The target was a heavy metal-binding domain-containing protein from Betaproteobacteria, or possibly one domain of it. Its binding site lay mostly on β-strands, with adjoining loops and a small part of a helix.

Target sequence: MLLITTPALPEGLVVKKAWSLVSVTQAIQISRKTVAQSLGGLFTGTNDRDEFKEALRDLAAKAPAQANAITGIQSSSTSQQFANGTFLYLTLIGTPVFYEERKE

The starting binder was a 94-residue minibinder: SEAERELRRFIRELRREGIKADVDLENREIIFPDPEDARKAIRIFQRFLREAFEKYRQEGGELPIILEGPVMPDPETGYPKMKFEQRPLPKPNQ

Predicted complex (target, then binder):
């Protein structure tokens, strides 16, 4: 599944169907070092942390079976320290679509 | 239950904001015929979580539970549907 932060698909791809929206919120236990990387690497695949990949996987799992992309992905997050750990609360939201290659 | 109490409180917040929603308390589901109302509801839910977690932090406690409200298109109507869920915390890093 194609996951992108832009509302538009790459050139040559055409949206044939769009659904309303998908969203997830996850609490992710984190270390201090990964906070600086985490949001910047979430969509480029440069973050090795399985927890952030899991959040994107969970978002994709909420999409209809026919969808082959989620466009316009936005994220918001906050972190807080508790006695049982430091947590990042990550919300992802996006628009599931079905696209095809443009015909001549 | 705690989840049901939190859900009813969340529904009151939605009504205060003028959001139209079809509520199924038994299944803890909320359907939004207008996707913009679903986006507002997600923002309200984020505020709701932040306030609850700040209360536990101020009391010096542990984060006791994870509240989740994933949103997906309802298979029957196509409207956004929020499922109000409560999950136990993952254990501290071992």
């Amino acid at each position: 599944m194609l996951l992108i932060t832009t509302p538009a698909l790459p050139e040559g791809l055409v949206v044939k169907k769009a659904w309303s929206l998908v969203s997830v919120t996850q609490a992710i236990q984190i270390s201090r070092k990964t906070v600086a990387q985490s949001l910047g690497g979430l969509f480029t695949g440069t973050n090795d942390r399985d927890e952030f990949k899991e959040a994107l996987r969970d978002l994709a799992a909420k999409a209809p079976a026919q969808a082959n992309a989620i466009t316009g992905i936005q994220s918001s997050s906050t972190s807080q320290q508790f006695a049982n750990g430091t947590f990042l609360y990550l919300t992802l939201i996006g628009t599931p679509v079905f696209y095809e290659e443009r015909k001549e | 239950s705690e989840a049901e109490r939190e859900l009813r409180r969340f529904i009151r917040e939605l009504r205060r904001e003028g959001i139209k929603a079809d509520v199924d308390l038994e299944n803890r589901e909320i359907i939004f015929p207008d996707p913009e109302d679903a986006r507002k509801a997600i923002r309200i839910f984020q505020r709701f979580l932040r306030e609850a977690f700040e209360k536990y932090r101020q009391e010096g406690g542990e984060l006791p539970i994870i509240l989740e409200g994933p949103v997906m298109p309802d298979p029957e109507t196509g409207y956004p549907k929020m499922k109000f869920e409560q999950r136990p915390l993952p254990k501290p890093n071992q």

All structures, and all gains or losses in binding, were computed rather than measured. Each mutant was built on and compared with the template, the best design so far, and its mutations were kept only if it became the new template. Residues belong to the binder unless assigned to the target.

## Mutant 1: P35I+R39E+M72V

In helix 2, P35 grazed target S20 and L21, and R39 packed against target I93. M72, in strand 3, met target K62. The mutant was predicted to bind far worse, with no reliable pose. Charge reversal at 39 may have contributed, but the mutations were not separated.

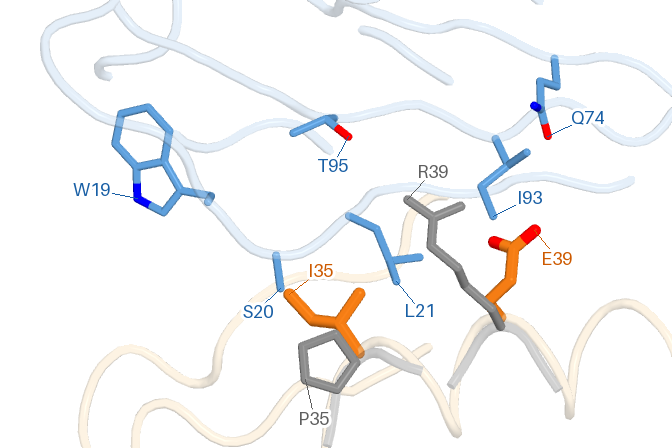
R39E and P35I overlaid on the template pose near target S20, L21 and I93, with old side chains gray, new ones orange and target residues blue. Each close-up shows one of several predicted models, with close polar atoms joined by dashes; the text follows the consensus of the predictions, so the two can differ.

## Mutant 2: R57K+E62Q

R57, in helix 2, lay against target F82, and loop residue E62 against target N84. Predicted binding fell sharply, and the binder could not be placed with confidence. The contacts did not explain such a loss from conservative substitutions.

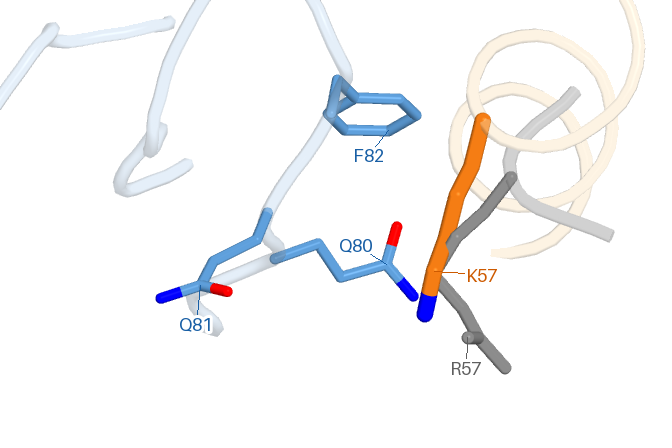
R57K overlaid on the template pose beside target Q80, Q81 and F82.

## Mutant 3: E62Q+G78D

E62Q, next to target N84, was now paired with a mutation in strand 4, where the backbone of G78 hydrogen-bonded to target S20. This mutant too was predicted to bind far worse and lacked a dependable pose. Glycine may have allowed a backbone shape that aspartate disfavors, although E62Q was common to both losses.

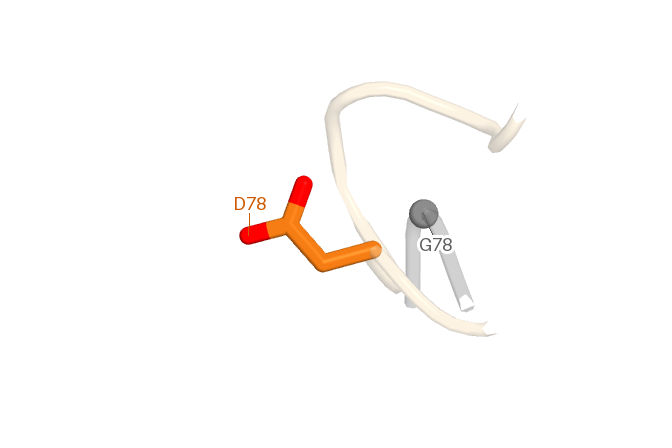
G78D overlaid on the template pose, with no target residue near enough to draw.

## Mutant 4: P35N+L67I

P35 only brushed target S20 and L21, while L67, in strand 3, made no lasting target contact. The pair was predicted to bind better and became the template. N35 packed against both target residues and hydrogen-bonded to the backbone of target L21, which R39 now touched too. I67 made no steady contact, so asparagine's polar side chain was the likelier, though unproven, source of the gain.

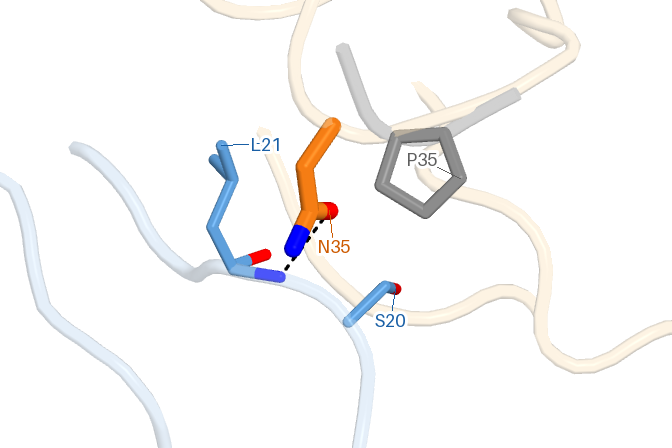
P35N beside target S20 and L21.

## Mutant 5: I66V+G69M+M72E

Along strand 3, I66 skimmed target A27, G69 had no steady partner and M72 lay against target K62. Predicted binding was essentially unchanged. V66 packed against target A27, while M69 found no partner. E72 still met target K62, but the opposite charges brought no evident net benefit.

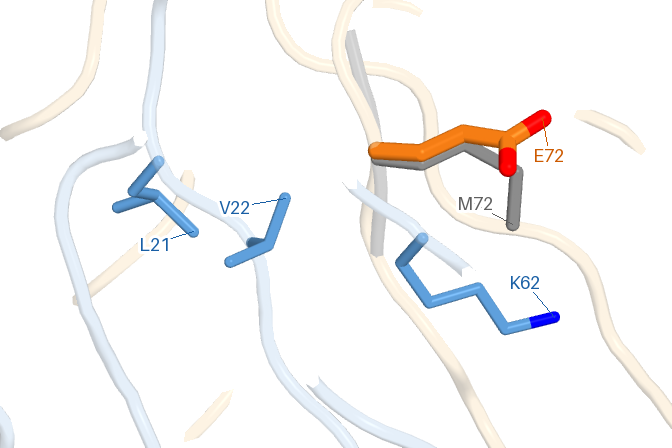
M72E with target L21, V22 and K62.

## Mutant 6: Y56F+R57A

In helix 2, Y56 made no regular target contact, whereas R57 touched target F82. The mutant was predicted to bind about as well as the template. F56 reached target F82, and A57 met target Q80 and F82. Arginine thus seemed dispensable, at least with phenylalanine beside it.

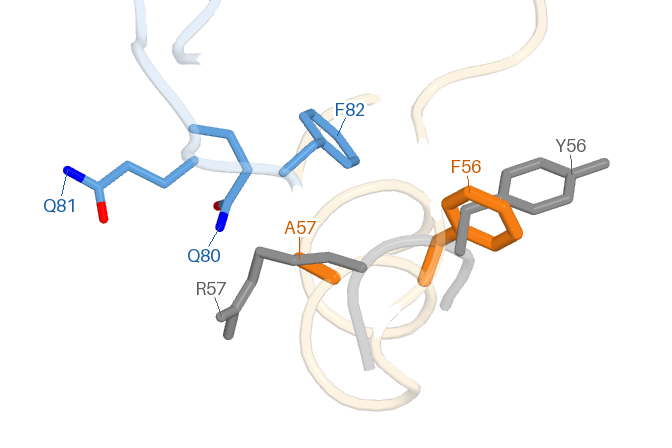
R57A and Y56F near target Q80, Q81 and F82.

## Mutant 7: I42D+P92I

I42, in helix 2, packed against target I93, and loop residue P92 lightly touched target Q29 and N84. Much worse binding was predicted, with no trustworthy pose. Placing a carboxylate against a hydrophobic side chain was a plausible cause, though P92I was not excluded.

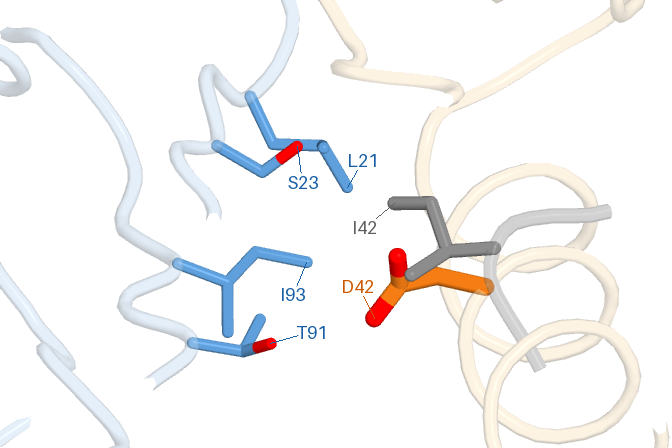
I42D with target L21, S23, T91 and I93.

## Mutant 8: I31E+F48V+E62R

Neither I31 in strand 2 nor F48 in helix 2 steadily touched the target; E62 met target N84. The prediction showed no appreciable change in binding. E31 and V48 also lacked partners, and R62 kept the contact with target N84, suggesting that this contact needed no negative charge.

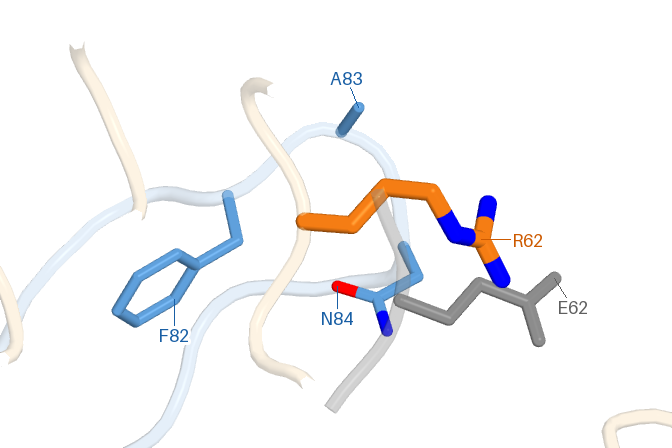
E62R beside target F82, A83 and N84.

## Mutant 9: E54R+L89V

E54, in helix 2, grazed target Q80, and loop residue L89 packed against target F87. Predicted to bind better, this mutant became the template. V89 kept the hydrophobic contact, while R54 had no steady partner. L49 gained target Y89, which F53 lost, and the backbone of R50 hydrogen-bonded to target Q80. The benefit may have come indirectly, from a reseating of the helix.

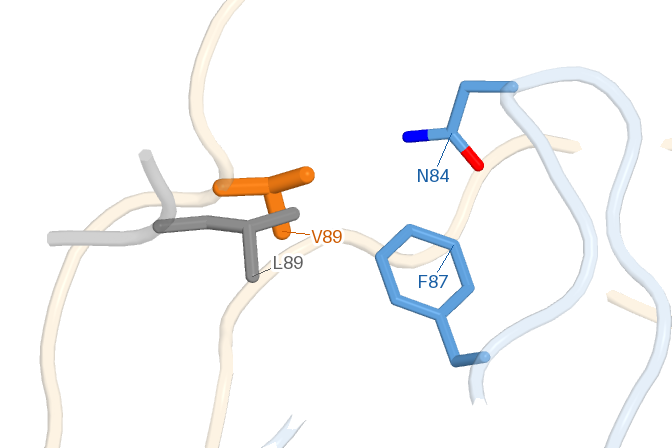
L89V beside target N84 and F87.

## Mutant 10: L49W+R50K+V71L

The backbones of L49 and R50 hydrogen-bonded to target Q80, and L49 packed against target Y89. V71, in strand 3, touched target L21 and S23 and paired backbones with the latter. Binding was predicted to be far worse, and no convincing pose emerged. Larger side chains at 49 or 71 may have crowded the interface.

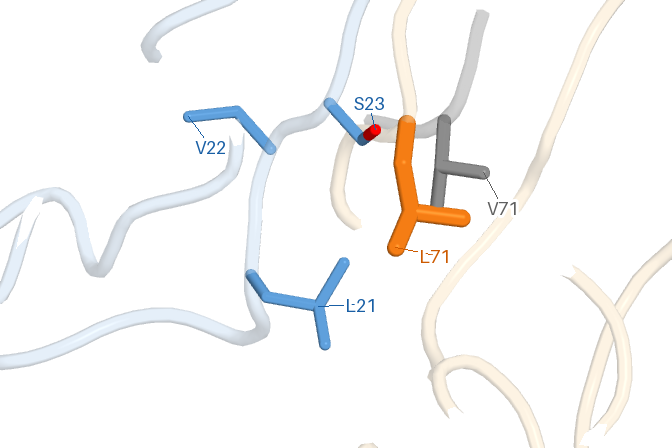
V71L overlaid on the template pose beside target L21, V22 and S23.

## Mutant 11: L49K+E62S

L49 lay against target Y89, and E62 against target N84. The mutant was predicted to bind much worse and could not be reliably positioned. Lysine may have been a poor substitute for leucine's hydrophobic packing, but serine's share was unknown.

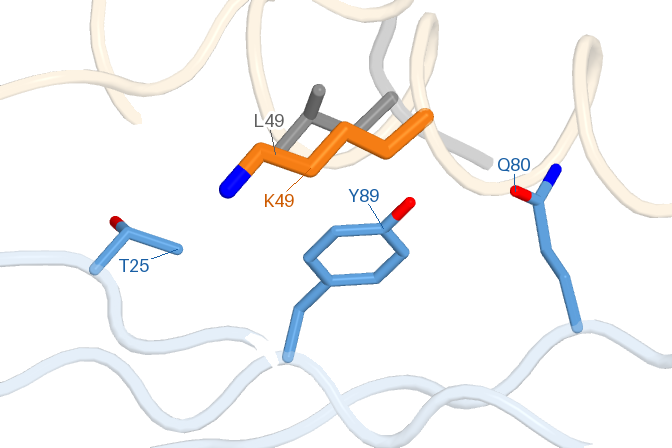
L49K overlaid on the template pose near target T25, Q80 and Y89.

## Mutant 12: G78Y+P80T

Both strand 4 residues met target S20, G78 through a backbone hydrogen bond and P80 by packing. Predicted binding dropped steeply. The binder shifted, and Y78 lost the bond, although T80 kept its contact. As with G78D, removing glycine may have disturbed the local backbone.

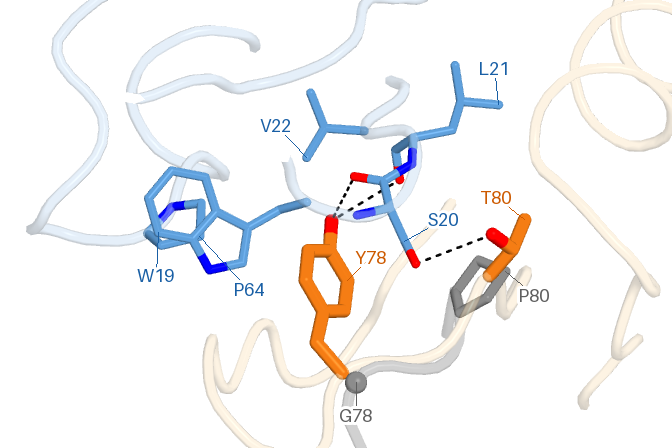
G78Y and P80T with target W19, S20, L21, V22 and P64.

## Mutant 13: V71Q+V89M

V71 rested on target L21 and S23, and V89 on target F87. Far worse binding was predicted, without a credible pose. Valine favors β-strands, so replacing V71 may again have weakened the backbone pairing, though V89M could also have contributed.

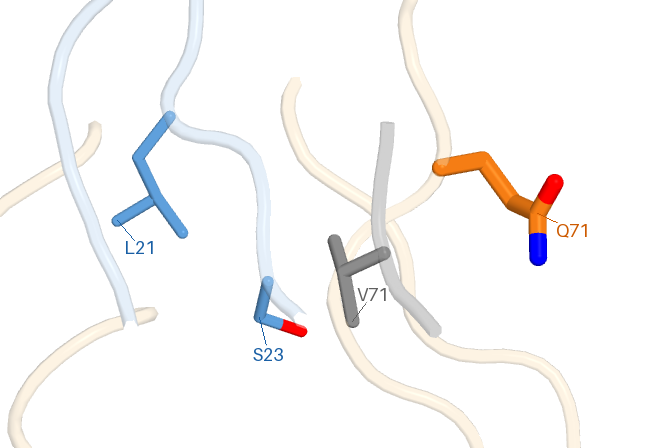
V71Q beside target L21 and S23.

## Mutant 14: L63Q+I66M+P73Q

Loop residue L63 packed against target F82 and F87, its backbone bonding to target N84. In strand 3, I66 met target A27, and P73 met target W19, S20 and P64. The mutant was predicted to bind far worse. In a shifted pose, Q63 kept only target F82, and M66 moved to target Y89. Q73 formed hydrogen bonds to target S20 and L21, which apparently could not offset the disrupted packing.

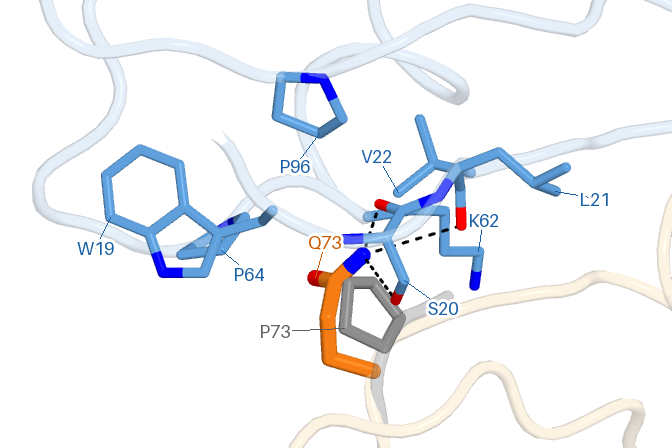
P73Q with target residues including W19, S20, L21 and P64.

## Mutant 15: N35D+L63A+R87D

N35 bonded to the backbone of target L21, L63 lay against target F82 and F87, and R87, in strand 4, skimmed target A27. A large loss of binding was predicted. D35 and A63 kept their partners, while D87 had none. Alanine's smaller hydrophobic surface or the added negative charge may have been responsible.

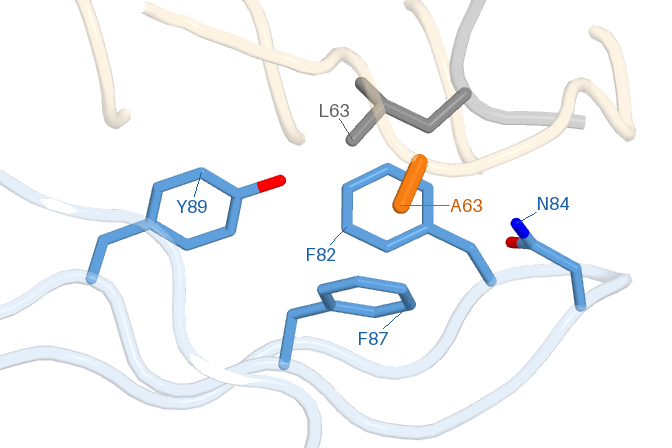
L63A with target F82, N84, F87 and Y89.

## Mutant 16: L49M+L63A

L49 packed against target Y89, and L63 against target F82 and F87. This pair was predicted to bind worse. Both replacements kept those partners, but the backbones at 49 and 50 lost their bonds to target Q80. The repeated loss with A63 suggested that alanine filled the aromatic patch poorly.

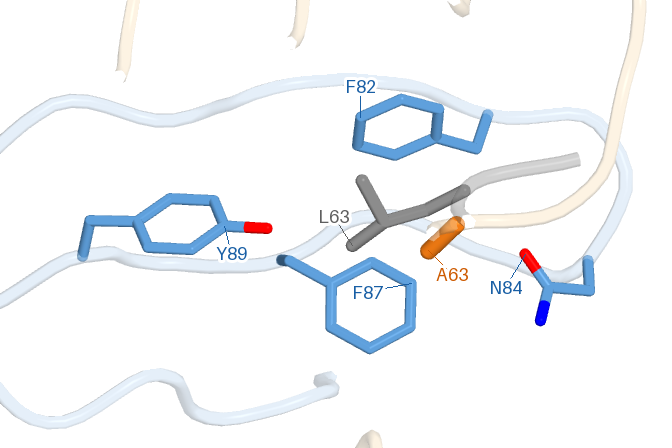
L63A, in the mutant also carrying L49M, beside target F82, N84, F87 and Y89.

## Mutant 17: R39L+L63T+P73L

R39 touched target L21, L63 met target F82 and F87, and P73 rested on target W19, S20 and P64. The mutant was predicted to bind far worse, leaving its pose uncertain. Losing leucine's bulk or proline's rigidity would fit the earlier results, but R39L also remained a candidate.

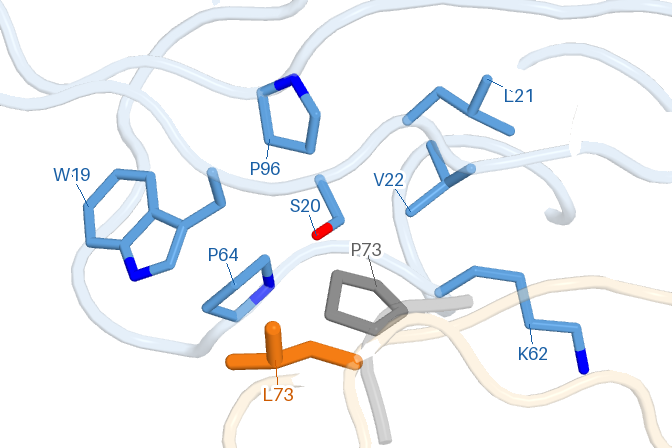
P73L overlaid on the template pose near target W19, S20 and P64.

## Mutant 18: F53L+G69M+P70A

F53, in helix 2, packed against target F82. In strand 3, G69 lacked a steady partner, and P70 touched target K62. The combination was predicted to bind better and became the template. L53 reached both target F82 and Y89, and A70 kept target K62. M69 packed against target T25 and paired backbones with it, while F45 gained target T25 and E68 gained target Q26. Since M69 had made no such contacts in mutant 5, removing the neighboring proline may have let the strand pair further.

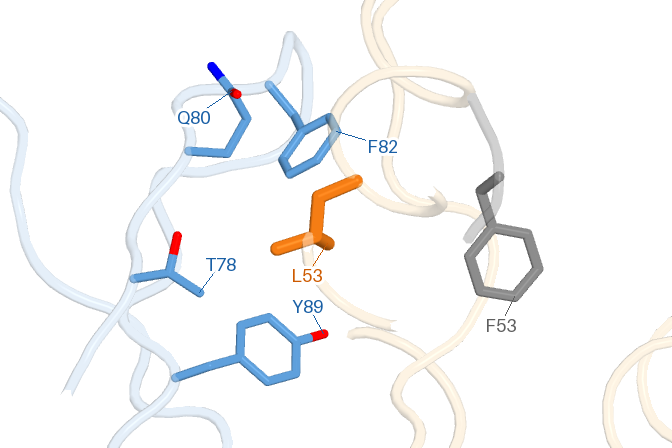
F53L with target T78, Q80, F82 and Y89, the previous binder overlaid on the new pose.

## What the predictions favored

Mutant 18 was the best design overall, predicted to bind far better than the start. It carried P35N+F53L+E54R+L67I+G69M+P70A+L89V.

Final sequence: SEAERELRRFIRELRREGIKADVDLENREIIFPDNEDARKAIRIFQRFLREALRKYRQEGGELPIIIEMAVMPDPETGYPKMKFEQRPVPKPNQ

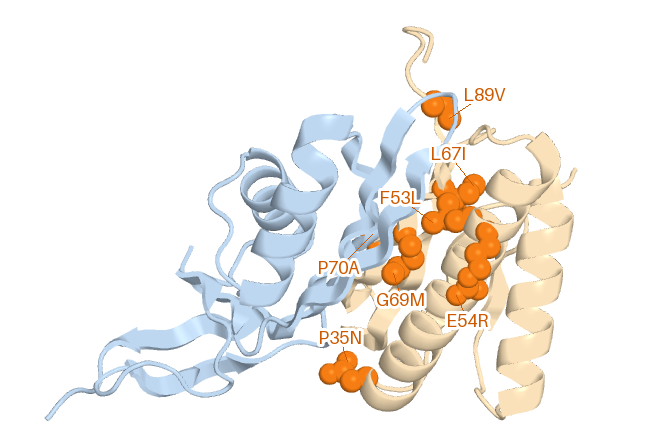
The final complex, with the target pale blue, the binder pale orange and side chains differing from the start as orange spheres.

The predictions favored a binder strand paired with target S23 and T25, with valine at 71 and methionine at 69 followed by alanine. They also favored aliphatic side chains on the target's aromatic patch: L49, L53, L63 and V89 against target F82, F87 and Y89. Between these regions, hydrophobic I42 covered target I93, and Q46, never mutated, hydrogen-bonded to target S76 and T91. Around target W19 to L21, the preferred set was polar N35, rigid P73 and side-chain-free G78.

The changes to avoid appeared to be charge at 42 or 49, smaller or polar residues at 63, longer ones at 71, and loss of R39, P73 or G78. Because mutations always came in groups, these preferences remained inferences about predicted binding.